Minibinder variants against a Bacillota NUDIX hydrolase

The target was a NUDIX hydrolase from Bacillota, with this sequence: MKKWTVLSSQYVVENAPYIRTRRDHCRLPSGMEIDSYIQEYTDWVNAVVLTEKDEIVLVKQYRHGIGDFLLEIPGGMMEPGEDPREAIVREVAEETGYRSLESPILLGEFYPNPATSNNRSRTYLFQRAVCTEEQHLDSTEELEVHLIPFHEFGAMIRSGEVPQIFSVTAYFLTKDFLHR

The starting minibinder was: GGRSVEELHEELERLLRRPDPTVEDAREILRIVRRLQRGDDDDDDDDDFDDDVVERLARALREGNLTEEEKIRAIFKALDAEEERRKERRRQQ

The predicted pose of the binder on its target:
């Protein structure tokens, strides 16, 4: 089994830093030639953020791709050259106002959609997080911060009330890490 | 070698339990927390913390009856003040 050969590439959509779409003209191992469209994203980070009371810190926000509001774990895009641990500390503080004296624990690294996108996503765990500041959202962002008991978030996931794959994945990784 | 994340956390817990932290205790708290927040193990800190920032933290932590949450907020307030000082110095250079 062999990788495809990229014969030429062209950007067909450019809207940095959010999205660039690349069209690759490829030759398959069979010799067939096709176009493949790849979404170039920066890497992403997200986190399960737990308080001393075993509450999970979540954000509710509008997701225009589905035209609706979702309850999700906090996270965002890494800035160019930014260390992932520093990125998630920054994102959690900006979106929720929560910080922890403990280093965040890396739970896993994933490809969000390897068929069509080139980025990675890293999932972290914050323990004993405390609200130390107000949200620092830009003018296009609106986020509501919600705290619920960790086990109730699990019940919501099982009932289908949290249809966001990163939040579901992060929840089960956290549960496994904590032996719950 | 440097201290592990676990060792840093244990030392931080010891320092936070002290009932009358010194200025040097406060300085060490800030060093540990900043290191725990960074993504690498390199100690490339060009300067130590400003004396006024450290002294204000030590004073805040010596006030009696602080909850753990209040101590944590005081620590992050000091870290934020130091980061603002460092940004201002960089702009002037």
């Amino acid at each position: 089994m062999k990788k495809w050969t990229v014969l030429s590439s062209q950007y067909v959509v450019e809207n940095a830093p959010y999205i660039r779409t690349r069209r690759d003209h490829c030759r398959l191992p069979s010799g067939m030639e096709i176009d493949s469209y790849i979404q170039e994203y920066t890497d992403w980070v997200n986190a399960v953020v737990l308080t001393e009371k075993d509450e999970i810190v979540l954000v509710k926000q509008y997701r225009h791709g589905i035209g609706d509001f979702l309850l999700e774990i906090p996270g965002g895009m890494m800035e160019p050259g930014e260390d992932p641990r520093e990125a998630i500390v920054r994102e959690v503080a900006e979106e929720t106002g929560y910080r922890s004296l403990e280093s965040p624990i890396l739970l896993g690294e994933f490809y969000p959609n390897p068929a069509t996108s080139n980025n990675r996503s890293r999932t972290y765990l914050f323990q004993r997080a405390v609200c130390t500041e107000e949200q620092h959202l830009d003018s296009t962002e609106e986020l509501e911060v919600h705290l619920i008991p960790f086990h109730e978030f699990g019940a919501m996931i099982r009932s289908g009330e949290v249809p966001q794959i990163f939040s579901v994945t992060a929840y089960f990784l956290t549960k496994d890490f904590l032996h719950r | 070698g440097g201290r592990s994340v676990e060792e840093l956390h244990e030392e931080l817990e010891r320092l936070l339990r002290r009932p009358d932290p010194t200025v040097e205790d406060a300085r060490e708290i800030l060093r540990i927390v900043r290191r725990l927040q960074r993504g690498d193990d390199d100690d490339d800190d060009d300067d130590d913390f400003d004396d006024d920032v450290v002294e204000r933290l030590a004073r805040a932590l010596r006030e009696g009856n602080l909850t753990e949450e209040e101590k944590i907020r005081a620590i992050f307030k000091a870290l934020d003040a130091e980061e603002e000082r460092r940004k201002e110095r960089r702009r002037q250079q």

All structures and binding effects described here are model predictions, not experimental findings.

The first variant was Q37E+R38K+E69R+D80K. In binder helix 2, Q37 hydrogen-bonded to the backbone of target S100, and the R38 backbone to target R85. In helix 4, E69 lay against target V130 and D80 formed a salt bridge with target R99. Here the replacements were predicted to lower binding, and the starting design remained the current lead. The binder shifted: its E37 and E83 paired with R99, K38 met target E86, R69 found no stable partner and K80 only grazed R99. Putting a positive charge beside that arginine may have contributed.

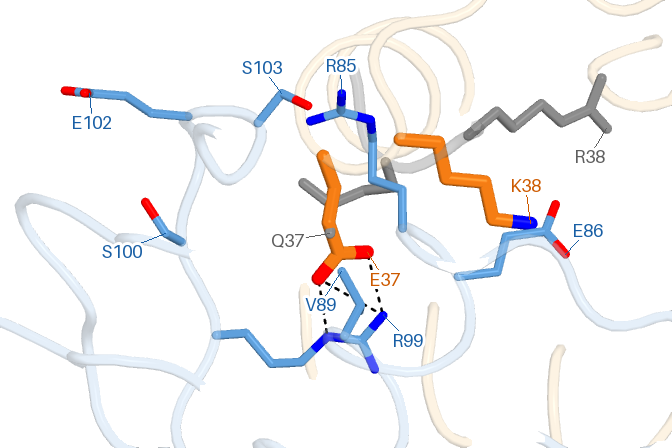
Q37E and R38K near target R85, E86, R99 and S100, with old side chains gray, new ones orange and target residues blue. These views use one predicted model apiece and draw its polar contacts as dashes; only those that persist from model to model count as bonds in the text.

Next came V5A+L16I+I72V+F76A. Helix 1 residues V5 and L16 brushed target S103 and L101, respectively. I72 rested on target L101 and V130, while F76 spread across target R99, S100, L101 and T132. Predicted binding fell far below the current lead, with no reliable pose. Shrinking both 72 and 76 probably removed too much of the nonpolar surface around L101.

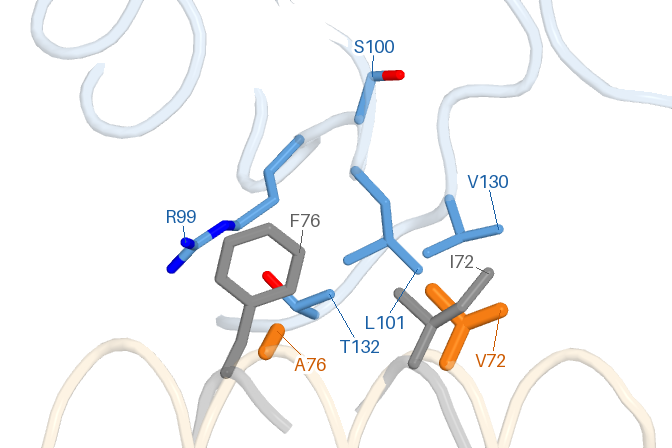
F76A and I72V beside target R99, S100, L101, V130 and T132.

V33H+E69D+I72L+D80E changed V33, a helix 2 contact for target L101, along with the residues touching target V130 and the acidic partner of target R99. This set badly underperformed the current lead in the prediction and could not be placed with confidence. A bulkier, polar histidine beside L101 is one suspect, though even the conservative replacements altered reach or branching.

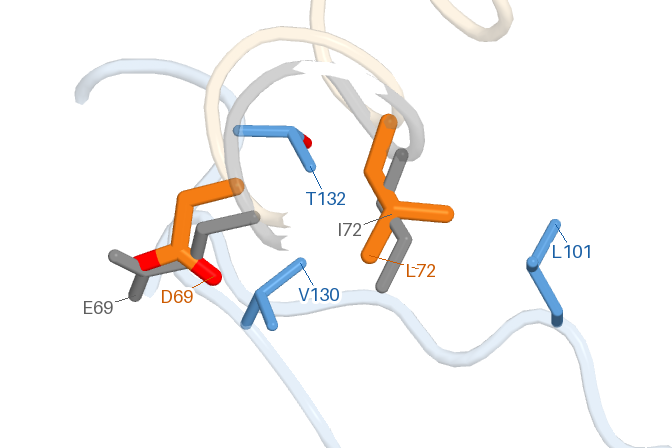
I72L and E69D near target L101, V130 and T132.

In L12Q+L36I+E69Q+F76M, the outgoing L12 and F76 both touched target L101, E69 touched target V130, and the L36 backbone hydrogen-bonded to target S103. Here computed binding dropped sharply, and no dependable complex emerged. A polar amide at 12 and the loss of the flat ring at 76 could each have weakened the hydrophobic contact.

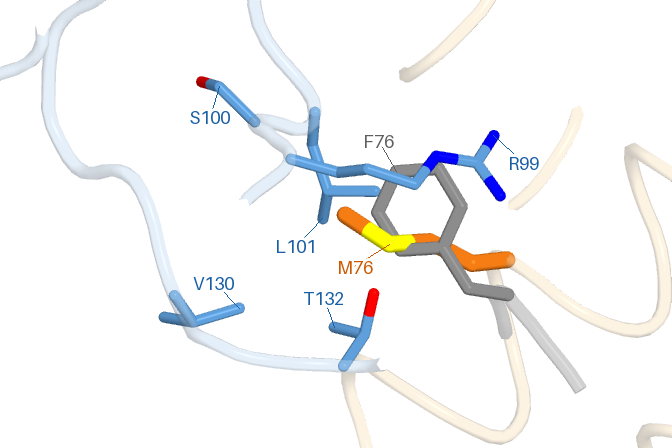
F76M among target R99, S100, L101, V130 and T132.

R73E+F76H altered neighboring turns of helix 4, where R73 hydrogen-bonded to the backbone of target C131 and both residues leaned on target T132. Predicted binding was down against the current lead. In a shifted pose, E73 still touched T132 but lacked the hydrogen bond, as expected of a carboxylate with no hydrogen to donate. H76 reached only target R99 and L101, and binder L12, L36 and Q37 lost contacts too. The smaller, more polar ring seemed to cover this surface less well.

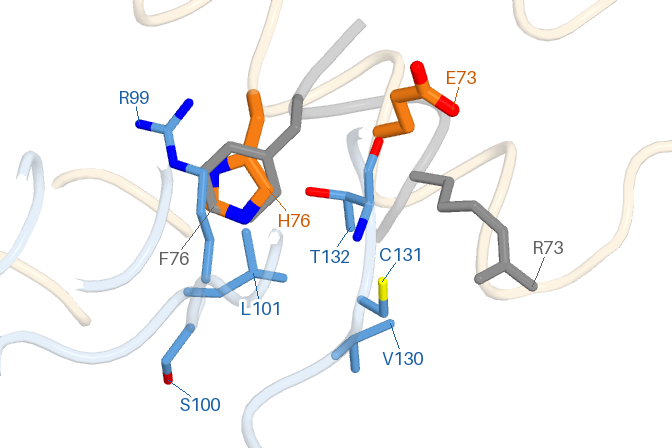
F76H and R73E near target R99, L101, C131 and T132.

L12F+L16K+L36P+I72E replaced the L12, L16 and I72 side chains around target L101, plus L36 at target S103. The set was predicted to fall far short of the current lead and gave no trustworthy pose. Charges beside a leucine are costly to bury, proline disrupts helices, and the ring at 12 needed more room, so several causes were plausible.

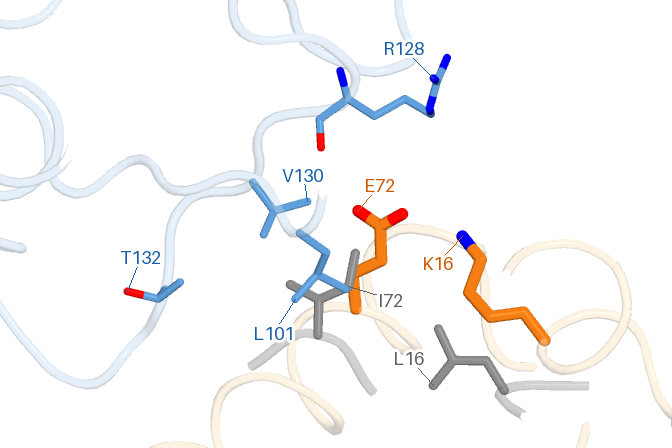
I72E and L16K near target L101, R128 and V130.

V5A+L36I involved the residues facing target S103, which V5 skimmed and L36 bound through its backbone. Here predicted binding held steady, and the lead was unchanged. A5 made no lasting contact, while I36 settled against target E102 and S103. This tolerance suggested that V5A and L36I had not driven the earlier losses.

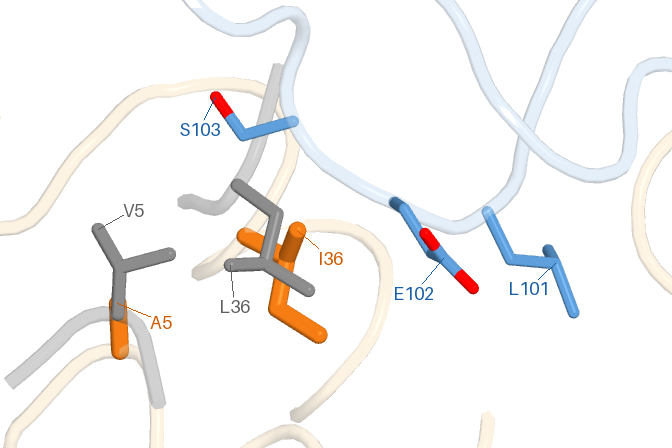
L36I and V5A beside target L101, E102 and S103.

L12M changed a single helix 1 contact with target L101. Computed binding was level with the current lead, which was kept. M12 still touched L101, presumably because a flexible, nonpolar methionine could fill much the same space as leucine.

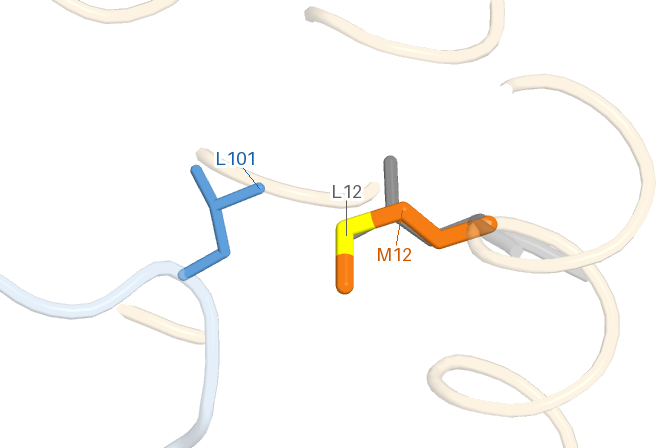
L12M next to target L101.

F76Y added a hydroxyl to the ring lying across target R99, S100, L101 and T132. It outperformed the current lead in the prediction and took its place. Y76 kept those contacts and hydrogen-bonded to the S100 backbone. Binder H9 and Q37 gained hydrogen bonds to the backbone of target S103 and L101, respectively, and L36 closed against S103. The hydroxyl apparently anchored the loop without sacrificing ring coverage.

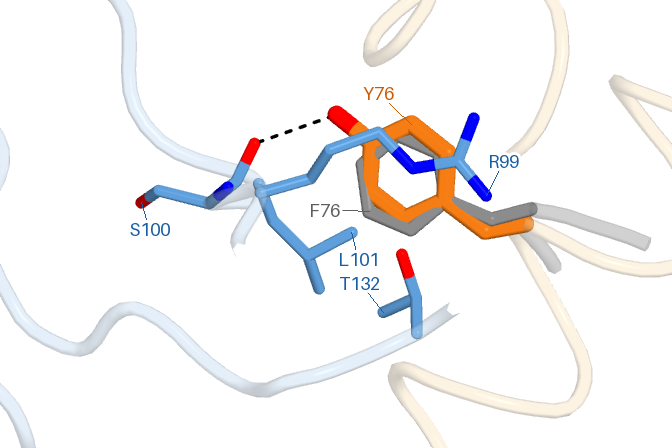
F76Y against target R99, S100, L101 and T132.

L36M was then tried on the Y76 lead, in which L36 both touched and hydrogen-bonded to target S103. Here the replacement lowered predicted binding and was dropped. M36 kept the backbone hydrogen bond but lost the close packing, and the new H9 and Q37 bonds disappeared. In this pose, leucine may have seated the loop better.

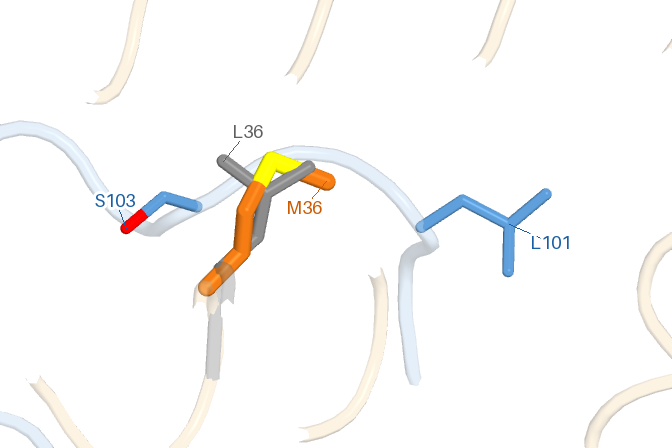
L36M beside target L101 and S103.

L12F, on its own, put an aromatic ring where leucine met target L101. Predicted binding was far down on the current lead, with no credible pose. Since methionine had been tolerated, the rigid bulk of phenylalanine was the likely problem. It might also have been enough to explain the earlier loss that included L12F.

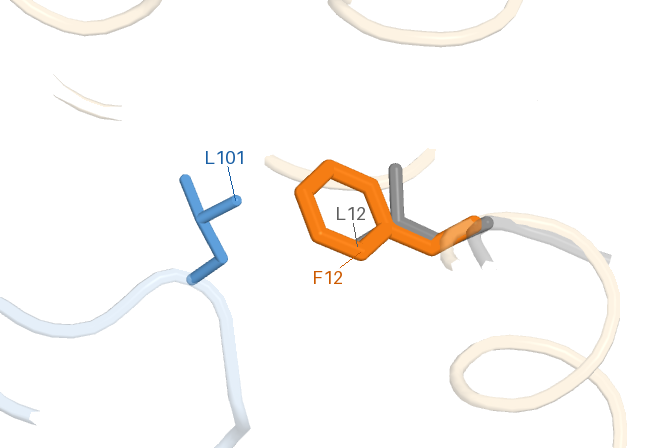
L12F near target L101, with the variant overlaid on the earlier design's pose.

L12F+R38W+G39H+D80P combined that replacement with changes to R38 and the loop residue G39, whose backbones hydrogen-bonded to target R85 and E86, and to D80, the partner of target R99. The set greatly underperformed the current lead in the model, and its placement was uncertain. Proline removed the charge at 80 and may have bent helix 4, but with L12F present, little could be learned about the other replacements.

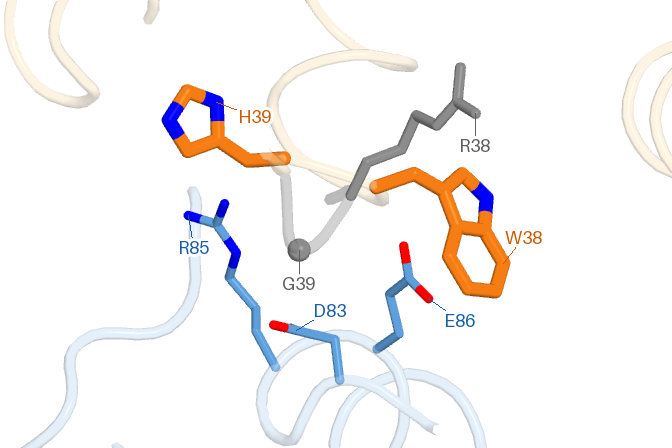
G39H and R38W near target D83, R85 and E86, with the variant overlaid on the earlier design's pose.

H9W+Y76F enlarged H9, which touched target E102 and hydrogen-bonded to the target S103 backbone, and removed the hydroxyl that bound target S100. Here predicted binding rose, and the variant became the current lead. The pose shifted, with W9 lying against target L101 and R128 and hydrogen-bonding to E102. F76 kept its ring contacts, L12 left L101, and L36 moved against E102 while bonding backbone to backbone with S103. This design differed from the start only by H9W, so tryptophan was the likely source of the gain, offering both a broad face and an NH donor.

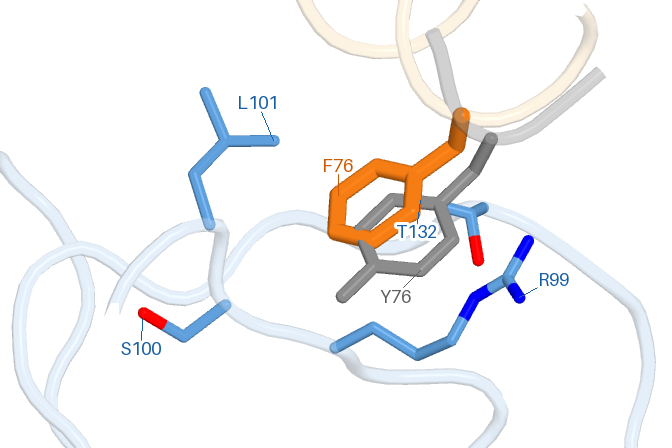
Y76F against target R99, S100, L101 and T132.

E13A+L36F+I72F+R73Y removed E13, which paired with target R128 but sat near the like-charged target E52. It also put rings in place of L36 at target E102, I72 at target L101 and V130, and R73 at target C131 and T132. Computed binding was far below the current lead, and no pose was convincing. Crowding by the new rings was a plausible cause, though the lost polar bonds could also have mattered.

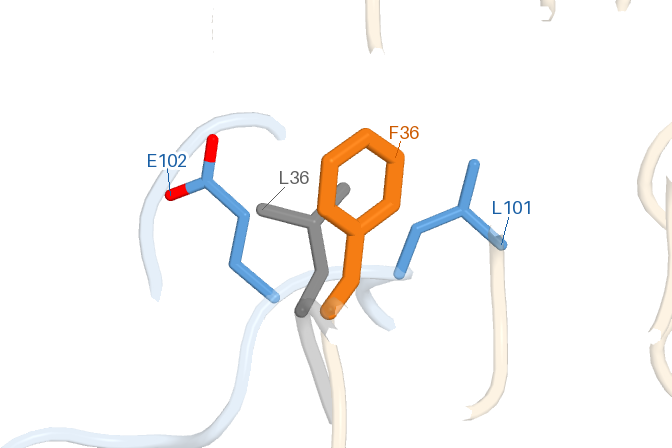
L36F beside target L101 and E102.

In G1S+V5I+L36M+E68K, the outgoing G1 had no stable target contact, V5 grazed target E102, L36 lay along target E102 and S103, and helix 4 residue E68 faced the like charge of target E52. The set was predicted to outperform the current lead and replaced it. K68 turned the repulsion into a salt bridge, I5 made fuller contact with E102, and M36 reached target L101 while keeping its backbone bond to S103. S1 stayed clear, and E13 lost its pairing with target R128. The charge reversal was an attractive explanation, but it was never tested alone. L36M, unfavorable earlier, may have suited the shifted pose or simply been carried by its companions.

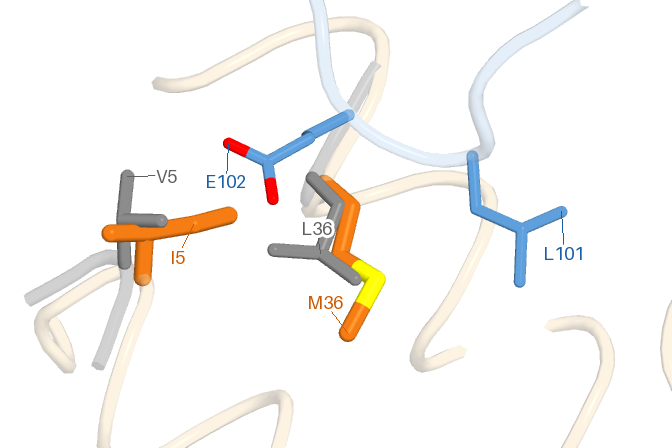
L36M and V5I beside target L101 and E102.

That variant was the best overall, carrying G1S+V5I+H9W+L36M+E68K relative to the start, with a confidently modelled interface and far better predicted binding. Its sequence was: SGRSIEELWEELERLLRRPDPTVEDAREILRIVRRMQRGDDDDDDDDDFDDDVVERLARALREGNLTKEEKIRAIFKALDAEEERRKERRRQQ

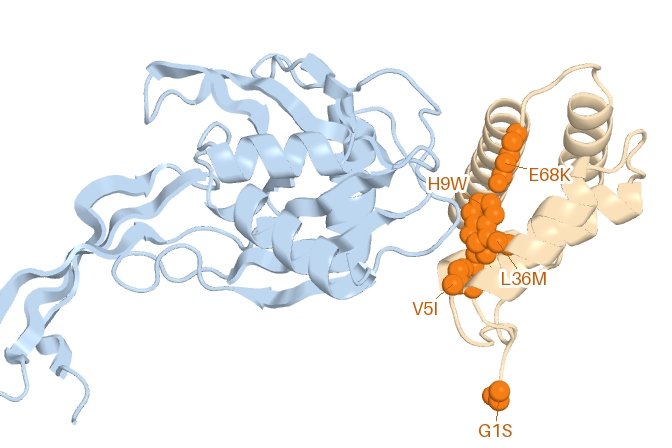
The whole final complex, with the target pale blue, the binder pale orange and side chains that differ from the start as orange spheres.

Taken together, the predictions favored a nonpolar cradle for target L101, built from binder W9, V33, M36, I72, I75 and F76. Position 9 did best with tryptophan, which also engaged target E102 and R128. Position 76 suited phenylalanine or tyrosine, although tyrosine was never combined with W9. Around this core, the favored design had isoleucine at 5 against target E102, a backbone bond from 36 to target S103, E69 against target V130, and arginine at 73 for the target C131 backbone. Its charges were complementary at K68 with target E52, D80 with target R99, and E6 with target R128.

The clearest thing to avoid was phenylalanine at 12, where leucine or methionine fitted, and methionine at 36 appeared to depend on context. Every variant that changed I72, reduced the ring at 76 or replaced D80 also had weaker predicted binding, but those replacements always came in groups, so the case against each was less certain.